The target was a C1 family peptidase from Pseudomonas, possibly a single domain of it. The site was mostly loops, with some helix and strand, and mixed hydrophobic side chains with polar groups.

Target sequence: MGLPEDHHFPYQQSEPGLPLPVLPTGVPLHGPDLALAALDLNKIKQWLGLGRPVGVLVSTTQSFMRPIDGVVAFETNVFPGRHAVVIVGYGHDQSGTEHYLICNSWGVAWGVNGHAWVPNSYLTAHASCIYGADK

Starting antibody Fv: VH: EVKLVESGGGLVQPGGSLSLSCAASGFTFGLYSMTWVRQPPGKALEWLALIEALLLGDTTEYSASVKGRFTISRDNSQSILYLQMNALRAEDSATYYCTRDDDQTYRMDYWGQGTTLTVSS VL: DIQMTQSPASLSVSVGETVTITCRATKNVYIFVAWYQQKQGRSPQLLVYAADLLADGVPSRFSGSGSGTQFSLRINSLQSEDFGNYYCQHKLENYITFGGGTKLEIK

The two are predicted to dock like this:
């Protein structure tokens, strides 16, 4: 299985069926405390390092609809519209390519227990902004 | 568990007004777009209005059948969706459902049980 | 505006048969079609989204297909609990339209 290692969260990339990461209850993704920012991969890692999930708005691709082995392959062509997902971790695959672990809202049948890894190239090409509690 | 509970239905005279509410629980309300859908007795589903998730702009959209008469709104701090209905007509008699749209492009994954409006003299 | 033409309007079939319900859009809606089941006296329930993805808990005898302007819902080996109404629905750029519905009656 070619899932990236999770350097900052206890997700076991080589063992299917592991428990899903628990999303924080009451994430400040609504109301006056919500921070919206331009895409910035270093800010994503900073927020994750503080133990906080990061919301991101992305365009979706055909590969996003059915991730292969829990990974969304990069594609250039996107469907119209924007989709909100939550980044809950990041890591690197064996070739050193950085990936981000996302939690999707499409149920447990999508990806691996509702989660998939996206390469950093997916975010840099297809993400428009990030959101979450500022510090 | 996700729950949506509509209330506020009843009997109203033509030309009257009524406000429906939908109490939401079990999810982070502001992350989801929300809609109202109605169904007259024995007839098809009709989408009425949508309000976007807060992060997508919290903007609204209406079907042509209700635009100008109905207003969708939400209180994200209390997790309540509203539908203000004015200038009611006999054709507005229906069961009204609130629905959760898990994002703005794909699906309505949870529906309430519905509240019934009857418009008659 | 995008219109969804759903057919047939009604269908009377026996348990164990396979049925197909179709929806046609007046313009390209890509894959953004969902299907709902509504049993008598109940709220609608999601069956299929993004044209061909099954919602959690939906039996594998249900399947969706299509893209662009033509979409189908297929029910294999119909069960007695499958009777009721079926609706297709598109959503594109916050505008939502339902098909006219299909009443599925079990003989």
């Amino acid at each position: 299985m070619g899932l990236p290692e999770d350097h900052h969260f206890p997700y076991q990339q080589s063992e299917p069926g592991l428990p899903l990461p628990v999303l924080p209850t009451g994430v400040p993704l609504h109301g006056p405390d919500l921070a919206l920012a331009a895409l910035d991969l270093n800010k994503i890692k900073q927020w994750l390092g503080l133990g906080r999930p990061v919301g991101v708005l992305v365009s979706t691709t055909q590969s996003f609809m059915r991730p292969i082995d829990g990974v969304v392959a990069f594609e250039t062509n996107v469907f119209p519209g924007r989709h909100a997902v939550v980044i809950v971790g990041y890591g690197h695959d064996q070739s050193g390519t950085e990936h981000y672990l996302i939690c999707n809202s499409w149920g447990v049948a999508w990806g691996v227990n509702g989660h998939a890894w996206v390469p950093n190239s997916y975010l840099t090409a297809h993400a428009s902004c990030i959101y979450g509690a500022d510090k | 568990e996700v729950k949506l509970v509509e209330s506020g239905g009843g009997l109203v005279q033509p030309g009257g007004s009524l406000s429906l509410s939908c109490a939401a629980s079990g999810f982070t309300f502001g992350l989801y777009s929300m809609t109202w859908v109605r169904q007259p007795p024995g007839k098809a589903l009709e989408w009425l209005a949508l309000i976007e998730a807060l992060l997508l702009g919290d903007t609204t959209e209406y079907s042509a059948s209700v635009k100008g008469r109905f207003t969708i709104s939400r209180d994200n701090s209390q997790s309540i969706l509203y539908l203000q209905m004015n200038a009611l007509r006999a054709e507005d008699s229906a069961t009204y459902y609130c629905t959760r749209d898990d994002d703005q492009t794909y699906r309505m994954d949870y529906w309430g049980q519905g509240t019934t409006l009857t418009v008659s003299s | 505006d995008i219109q969804m033409t759903q057919s047939p309007a009604s269908l009377s079939v026996s348990v164990g048969e396979t049925v197909t319900i179709t929806c046609r859009a007046t313009k390209n809606v890509y894959i953004f079609v969902a299907w709902y089941q509504q049993k008598q006296g109940r709220s609608p329930q999601l069956l299929v989204y993004a044209a061909d993805l099954l919602a959690d808990g939906v039996p594998s005898r249900f399947s969706g297909s299509g893209s662009g302007t033509q979409f189908s819902l297929r029910i294999n080996s119909l069960q007695s609990e499958d009777f009721g109404n079926y609706y297709c629905q598109h959503k594109l750029e916050n505008y939502i339209t339902f098909g006219g519905g299909t009443k599925l009656e079990i003989k």

All structures and binding effects described here were computed, not measured. Residues are numbered sequentially along each chain, not by an antibody scheme.

## Mutant 1

Heavy-chain p.Leu55Thr and light-chain p.Tyr49Asn, when placed in the starting design, favorably shifted predicted binding. In CDR-H2, Thr55 kept contact with target Tyr131 and traded target Leu34 for Leu36. Framework Tyr49 had rested against target Trp106 and hydrogen-bonded to its backbone, whereas Asn49 only grazed it. These contacts did not explain the gain. Both swaps entered the running best.

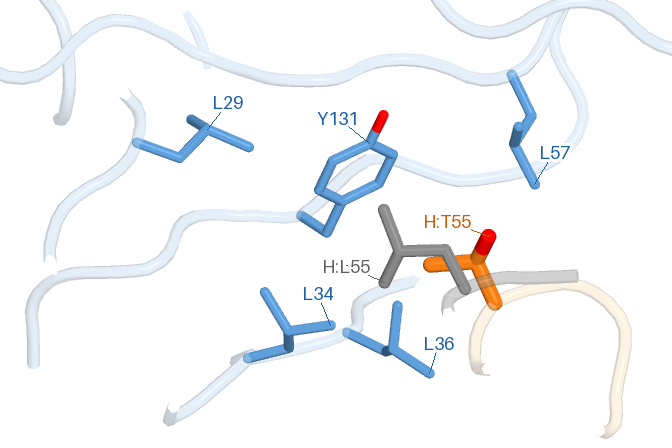
Heavy-chain p.Leu55Thr near target Leu34, Leu36 and Tyr131, with the old side chain gray, the new one orange and target residues blue. These views use one predicted model apiece and draw its polar contacts as dashes; the text follows the consensus of the predictions, so the two can differ.

## Mutant 2

Relative to the running best, heavy-chain p.Thr28Gly with light-chain p.Asp56Leu was predicted to bind far worse. Position 28 in CDR-H1 made only glancing contact either way. In CDR-L2, Asp56 had lain against target Gly107 and Val108 and hydrogen-bonded to the Val108 backbone, while Leu56 held no lasting contact. That loss was the likelier cause, though neither swap was isolated.

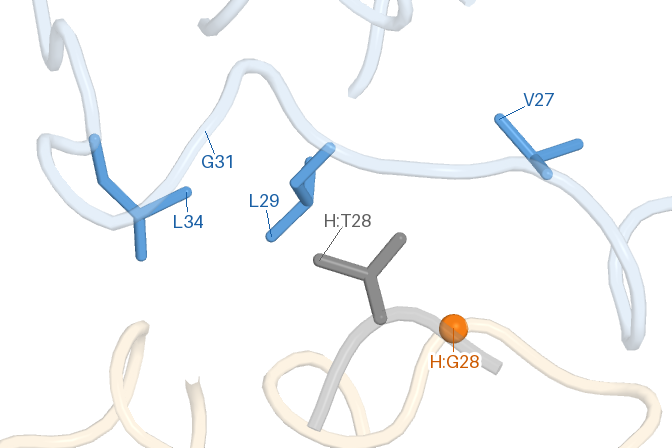
Heavy-chain p.Thr28Gly near target Val27, Leu29 and Gly31.

## Mutant 3

Swapped into the running best, heavy-chain p.Leu31Phe and p.Leu56Val impaired modelled binding. In CDR-H1, Phe31 kept target Leu34 and Tyr131 but exchanged Leu29 for Leu36. In CDR-H2, Leu56 had reached target Leu57 and Arg82, whereas the shorter valine only brushed Arg82. Either the added bulk or the lost reach could have been responsible.

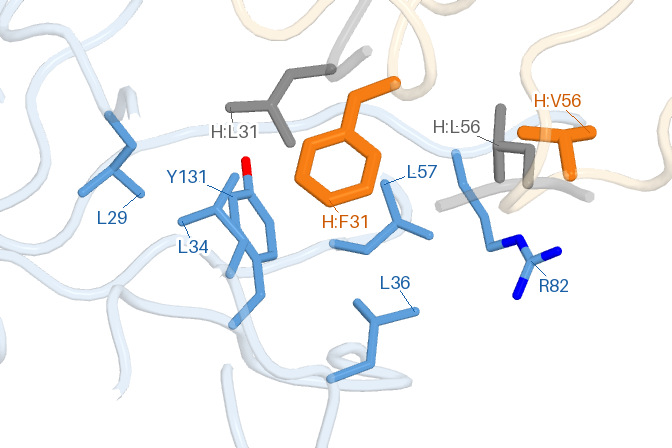
Heavy-chain p.Leu31Phe and p.Leu56Val with target Leu29, Leu34, Leu36, Leu57, Arg82 and Tyr131.

## Mutant 4

Note on heavy-chain p.Asp103Thr with light-chain p.Phe32Ile: predicted binding went down. In CDR-H3, Thr103 gained a hydrogen bond to the backbone of target Arg82, which aspartate had only skimmed. In CDR-L1, Phe32 had covered target Met65 and Phe79, but isoleucine reached only Phe79. The binder also shifted position, so the lost ring was only one possible cause.

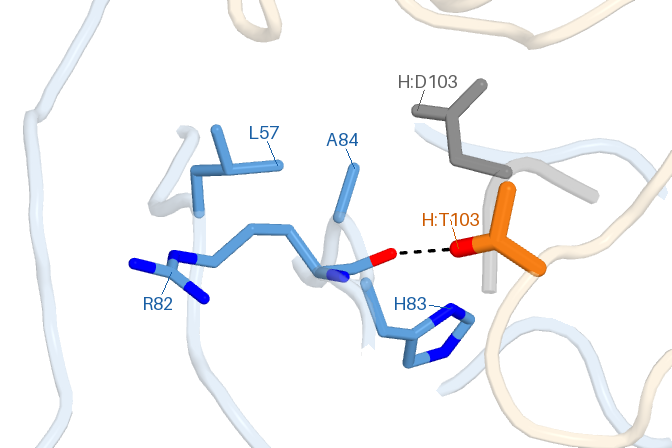
Heavy-chain p.Asp103Thr near target Arg82, His83 and Ala84.

## Mutant 5

Light-chain p.Asp56Tyr, when placed in the running best, unfavorably shifted predicted binding. Tyrosine gave up the contacts with target Gly107 and Val108, including the backbone hydrogen bond, and found no stable replacement. This lone swap suggested that the loop suited a short polar side chain.

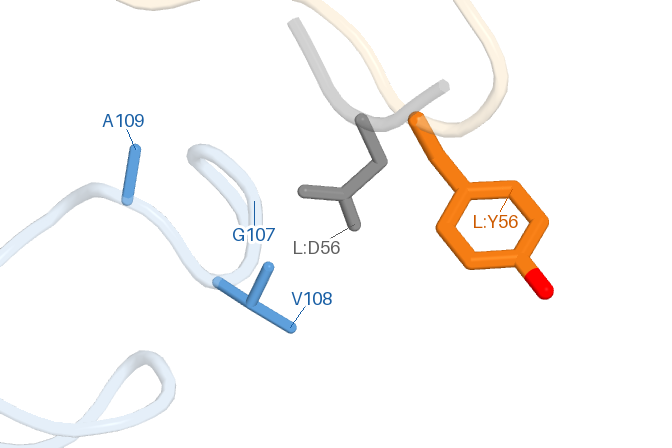
Light-chain p.Asp56Tyr beside target Gly107, Val108 and Ala109.

## Mutant 6

Relative to the running best, heavy-chain p.Thr55Leu was expected to bind about the same, and Thr55 stayed. Both side chains met target Leu36 and Tyr131. Because restoring leucine made little difference, the gain in mutant 1 probably came from light-chain Asn49.

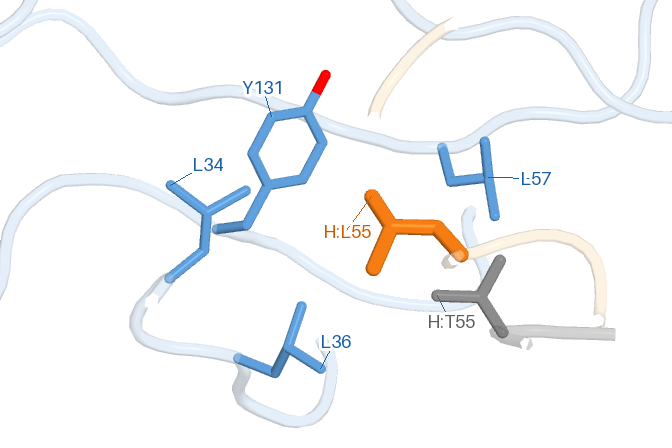
Heavy-chain p.Thr55Leu near target Leu36 and Tyr131.

## Mutant 7

Swapped into the running best, light-chain p.Asp56Trp severely impaired modelled binding. Tryptophan still touched target Val108 but lost Gly107 and the backbone hydrogen bond. As with tyrosine, a large ring appeared to be a poor substitute for a compact hydrogen-bond acceptor.

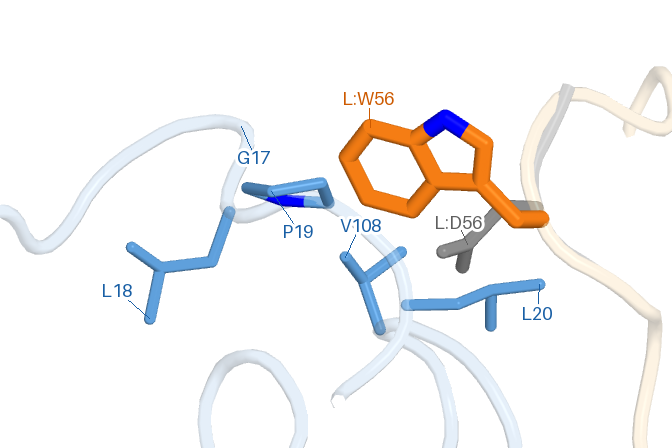
Light-chain p.Asp56Trp with target Val108 and Gly17 to Leu20, the old binder overlaid on the new pose.

## Mutant 8

Note on light-chain p.Ile31Met: predicted binding went up. In the running best, this CDR-L1 isoleucine had contacted only target Met65, while methionine reached both Met65 and Phe79. Its longer, flexible side chain plausibly spanned the hydrophobic patch better, and sulfur often sits well against aromatic rings. Met31 was carried forward.

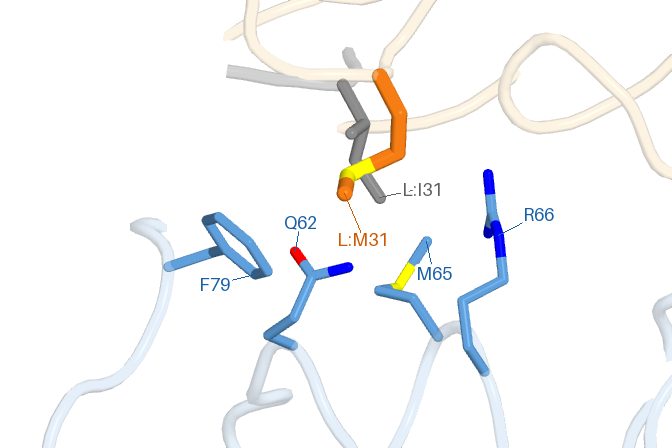
Light-chain p.Ile31Met among target Gln62, Met65, Arg66 and Phe79.

## Mutant 9

Light-chain p.Leu92Ile and p.Glu93Tyr, when placed in the running best, left predicted binding about where it was. In CDR-L3, position 92 lost its faint contact with target Pro80, and Tyr93 leaned on that proline as glutamate had. This edge seemed tolerant, although the swaps could have offset each other. Neither was kept.

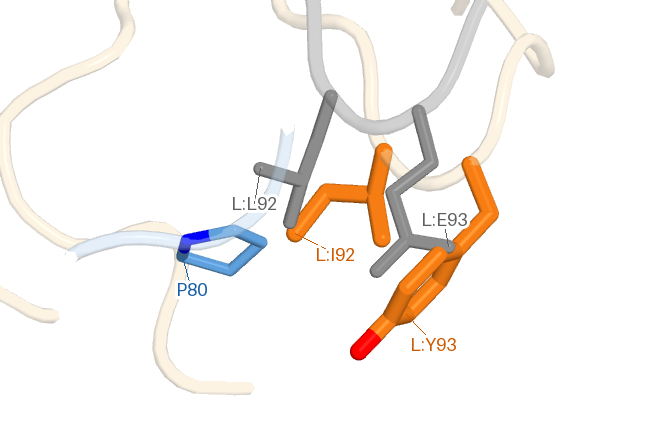
Light-chain p.Leu92Ile and p.Glu93Tyr beside target Pro80.

## Mutant 10

Relative to the running best, heavy-chain p.Leu31Glu with light-chain p.Asp56Asn was predicted to bind far worse. Glu31 kept target Tyr131, added Leu34 and hydrogen-bonded to His30. Asn56 preserved all of aspartate's contacts with target Gly107 and Val108. These contacts did not explain the drop, which might have reflected a charge placed among hydrophobic residues at 31 or a charge removed at 56.

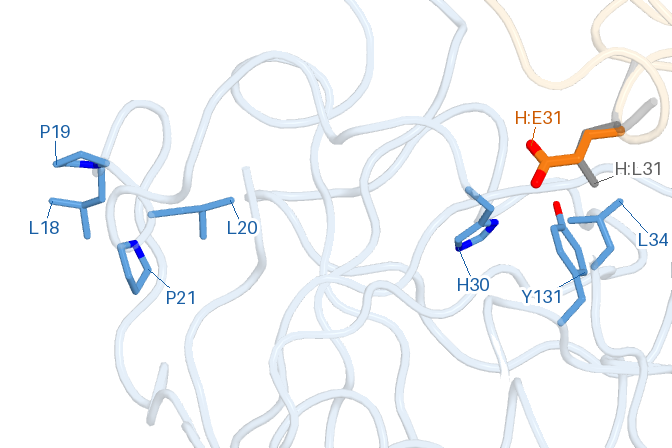
Heavy-chain p.Leu31Glu near target His30, Leu34 and Tyr131.

## Mutant 11

Swapped into the running best, heavy-chain p.Thr55Ile did not appreciably alter modelled binding and was not kept. Threonine, in this background, only grazed target Leu36 and Leu57. Isoleucine nestled against both and against Tyr131, and the binder shifted. The extra hydrophobic contact brought no clear benefit by itself.

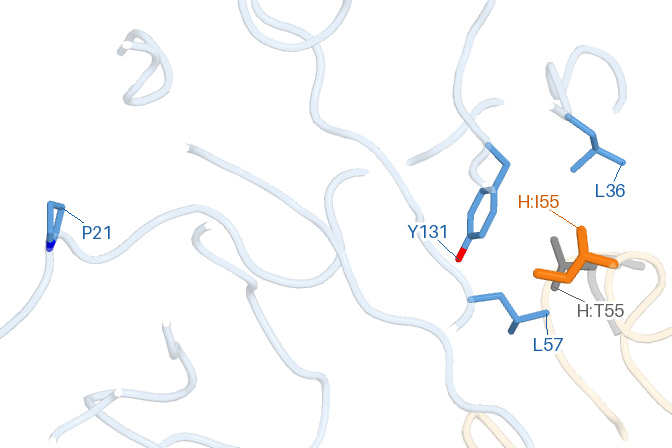
Heavy-chain p.Thr55Ile with target Leu36, Leu57 and Tyr131.

## Mutant 12

Note on heavy-chain p.Asp102Phe with p.Asp103Asn: predicted binding went down. These CDR-H3 aspartates had hydrogen-bonded to target Ser105 and His83, respectively. Their replacements touched the same residues but made neither bond. Losing those bonds, or two negative charges, could have accounted for the decline.

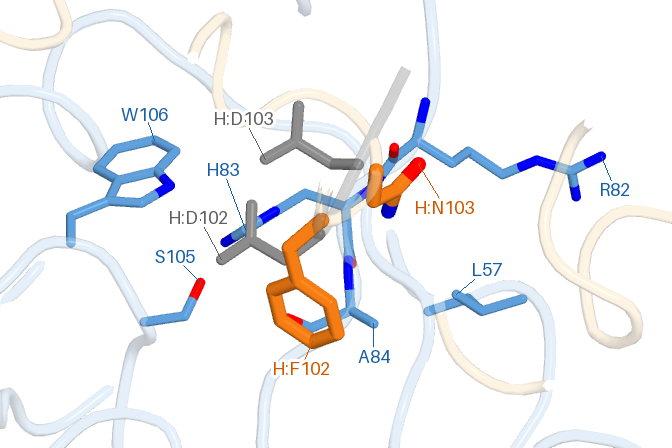
Heavy-chain p.Asp102Phe and p.Asp103Asn near target His83, Ser105 and Trp106.

## Mutant 13

Heavy-chain p.Thr55Ile and p.Asp103Thr, when placed in the running best, favorably shifted predicted binding, and both were carried forward. Ile55 settled against target Leu34 and Leu57, while Thr103 gave up the hydrogen bond to target His83 and only skimmed that residue and Arg82.

Since Ile55 alone had been neutral, Thr103 or the pairing was the likely source, perhaps because threonine is easier to strip of water than aspartate. In hindsight, this cast suspicion on light-chain Ile32 in mutant 4 and heavy-chain Phe102 in mutant 12.

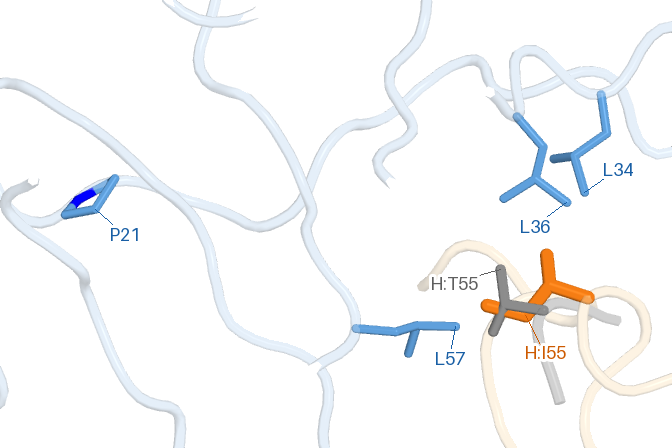
Heavy-chain p.Thr55Ile near target Leu34, Leu36 and Leu57.

## Mutant 14

Relative to the running best, light-chain p.Asn49Tyr was expected to bind far worse. Tyrosine regained its hydrogen bond to the backbone of target Trp106. However, heavy-chain Asp102 lost its bond to target Ser105, and heavy-chain Tyr106 lost both its bond to target Thr60 and its contact with Trp106. The larger ring may have disturbed how CDR-H3 sat on the target.

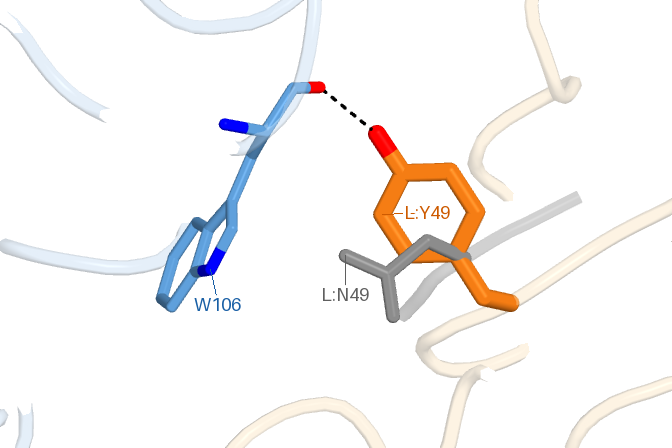
Light-chain p.Asn49Tyr beside target Trp106.

## Mutant 15

Swapped into the running best, heavy-chain p.Gly30Arg and light-chain p.Asn49Tyr sharply impaired modelled binding. In CDR-H1, glycine had only brushed target Leu29, while Arg30 bonded to the Gly31 backbone and lay against Pro32. Tyr49 again engaged target Trp106. Heavy-chain Tyr106 kept its contacts this time, so their loss could not fully explain tyrosine's cost. The new arginine contacts brought no rescue.

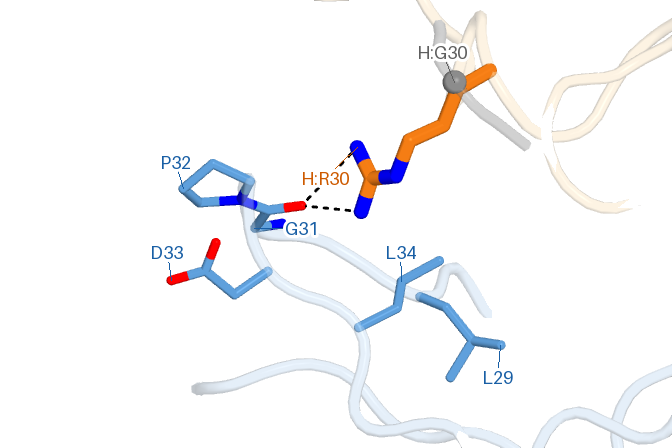
Heavy-chain p.Gly30Arg near target Leu29, Gly31 and Pro32.

## Mutant 16

Note on heavy-chain p.Gln104Gly with light-chain p.Asn49Tyr: predicted binding went down steeply. Position 104 in CDR-H3 made only marginal contacts, around target Arg82, before and after. Tyr49 bonded to the target Trp106 backbone, and heavy-chain Tyr106 again lost target Thr60 and Trp106. Tyr49 alone had already caused a large drop, so glycine's own effect remained unclear.

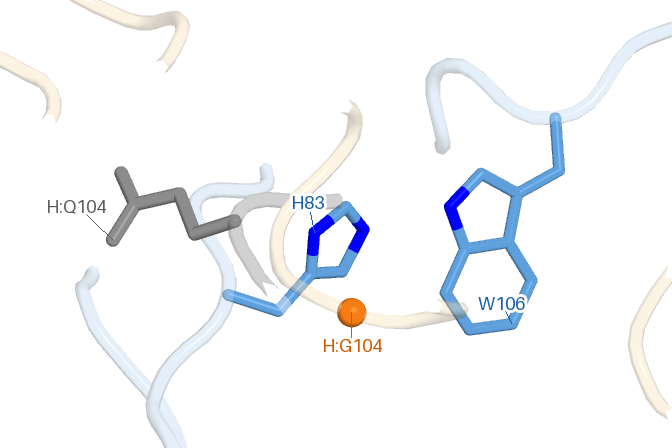
Heavy-chain p.Gln104Gly with target His83 and Trp106, the old binder overlaid on the new pose.

## The final design

Mutant 13 was the best overall, carrying heavy-chain p.Leu55Ile and p.Asp103Thr with light-chain p.Ile31Met and p.Tyr49Asn. It was predicted to bind far better than the starting design, with a confidently modelled interface.

Final sequence: VH: EVKLVESGGGLVQPGGSLSLSCAASGFTFGLYSMTWVRQPPGKALEWLALIEALILGDTTEYSASVKGRFTISRDNSQSILYLQMNALRAEDSATYYCTRDDTQTYRMDYWGQGTTLTVSS VL: DIQMTQSPASLSVSVGETVTITCRATKNVYMFVAWYQQKQGRSPQLLVNAADLLADGVPSRFSGSGSGTQFSLRINSLQSEDFGNYYCQHKLENYITFGGGTKLEIK

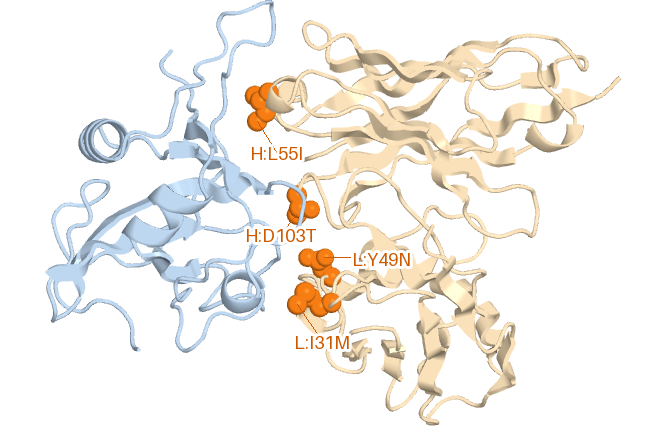
The final complex, with the target pale blue, the binder pale orange and side chains that differ from the start as orange spheres.

## What this target wanted

The predictions favored hydrophobic cover over target Met65 and Phe79, supplied by light-chain Met31 and Phe32. Heavy-chain Leu31, Ile55 and Leu56 offered aliphatic side chains to target Tyr131, Leu34, Leu57 and Arg82, with position 55 accepting leucine, threonine or isoleucine.

Polar contacts completed the modelled interface. Light-chain Asp56 bonded to the target Val108 backbone, and heavy-chain Asp102 and Arg107 engaged target Ser105. Heavy-chain Tyr106 bridged target Thr60 and Trp106, and light-chain Asp52 formed a salt bridge with target Arg66, though neither was varied. Small neutral polar side chains were favored at light-chain 49 and, alongside Ile55, at heavy-chain 103.

The predictions most clearly disfavored tyrosine at light-chain 49 and large rings at light-chain 56. Paired swaps also counselled caution with charge or bulk at heavy-chain 31, shorter side chains at heavy-chain 56 or light-chain 32, and replacing heavy-chain Asp102. An added hydrogen bond was not, by itself, a reliable sign of better predicted binding.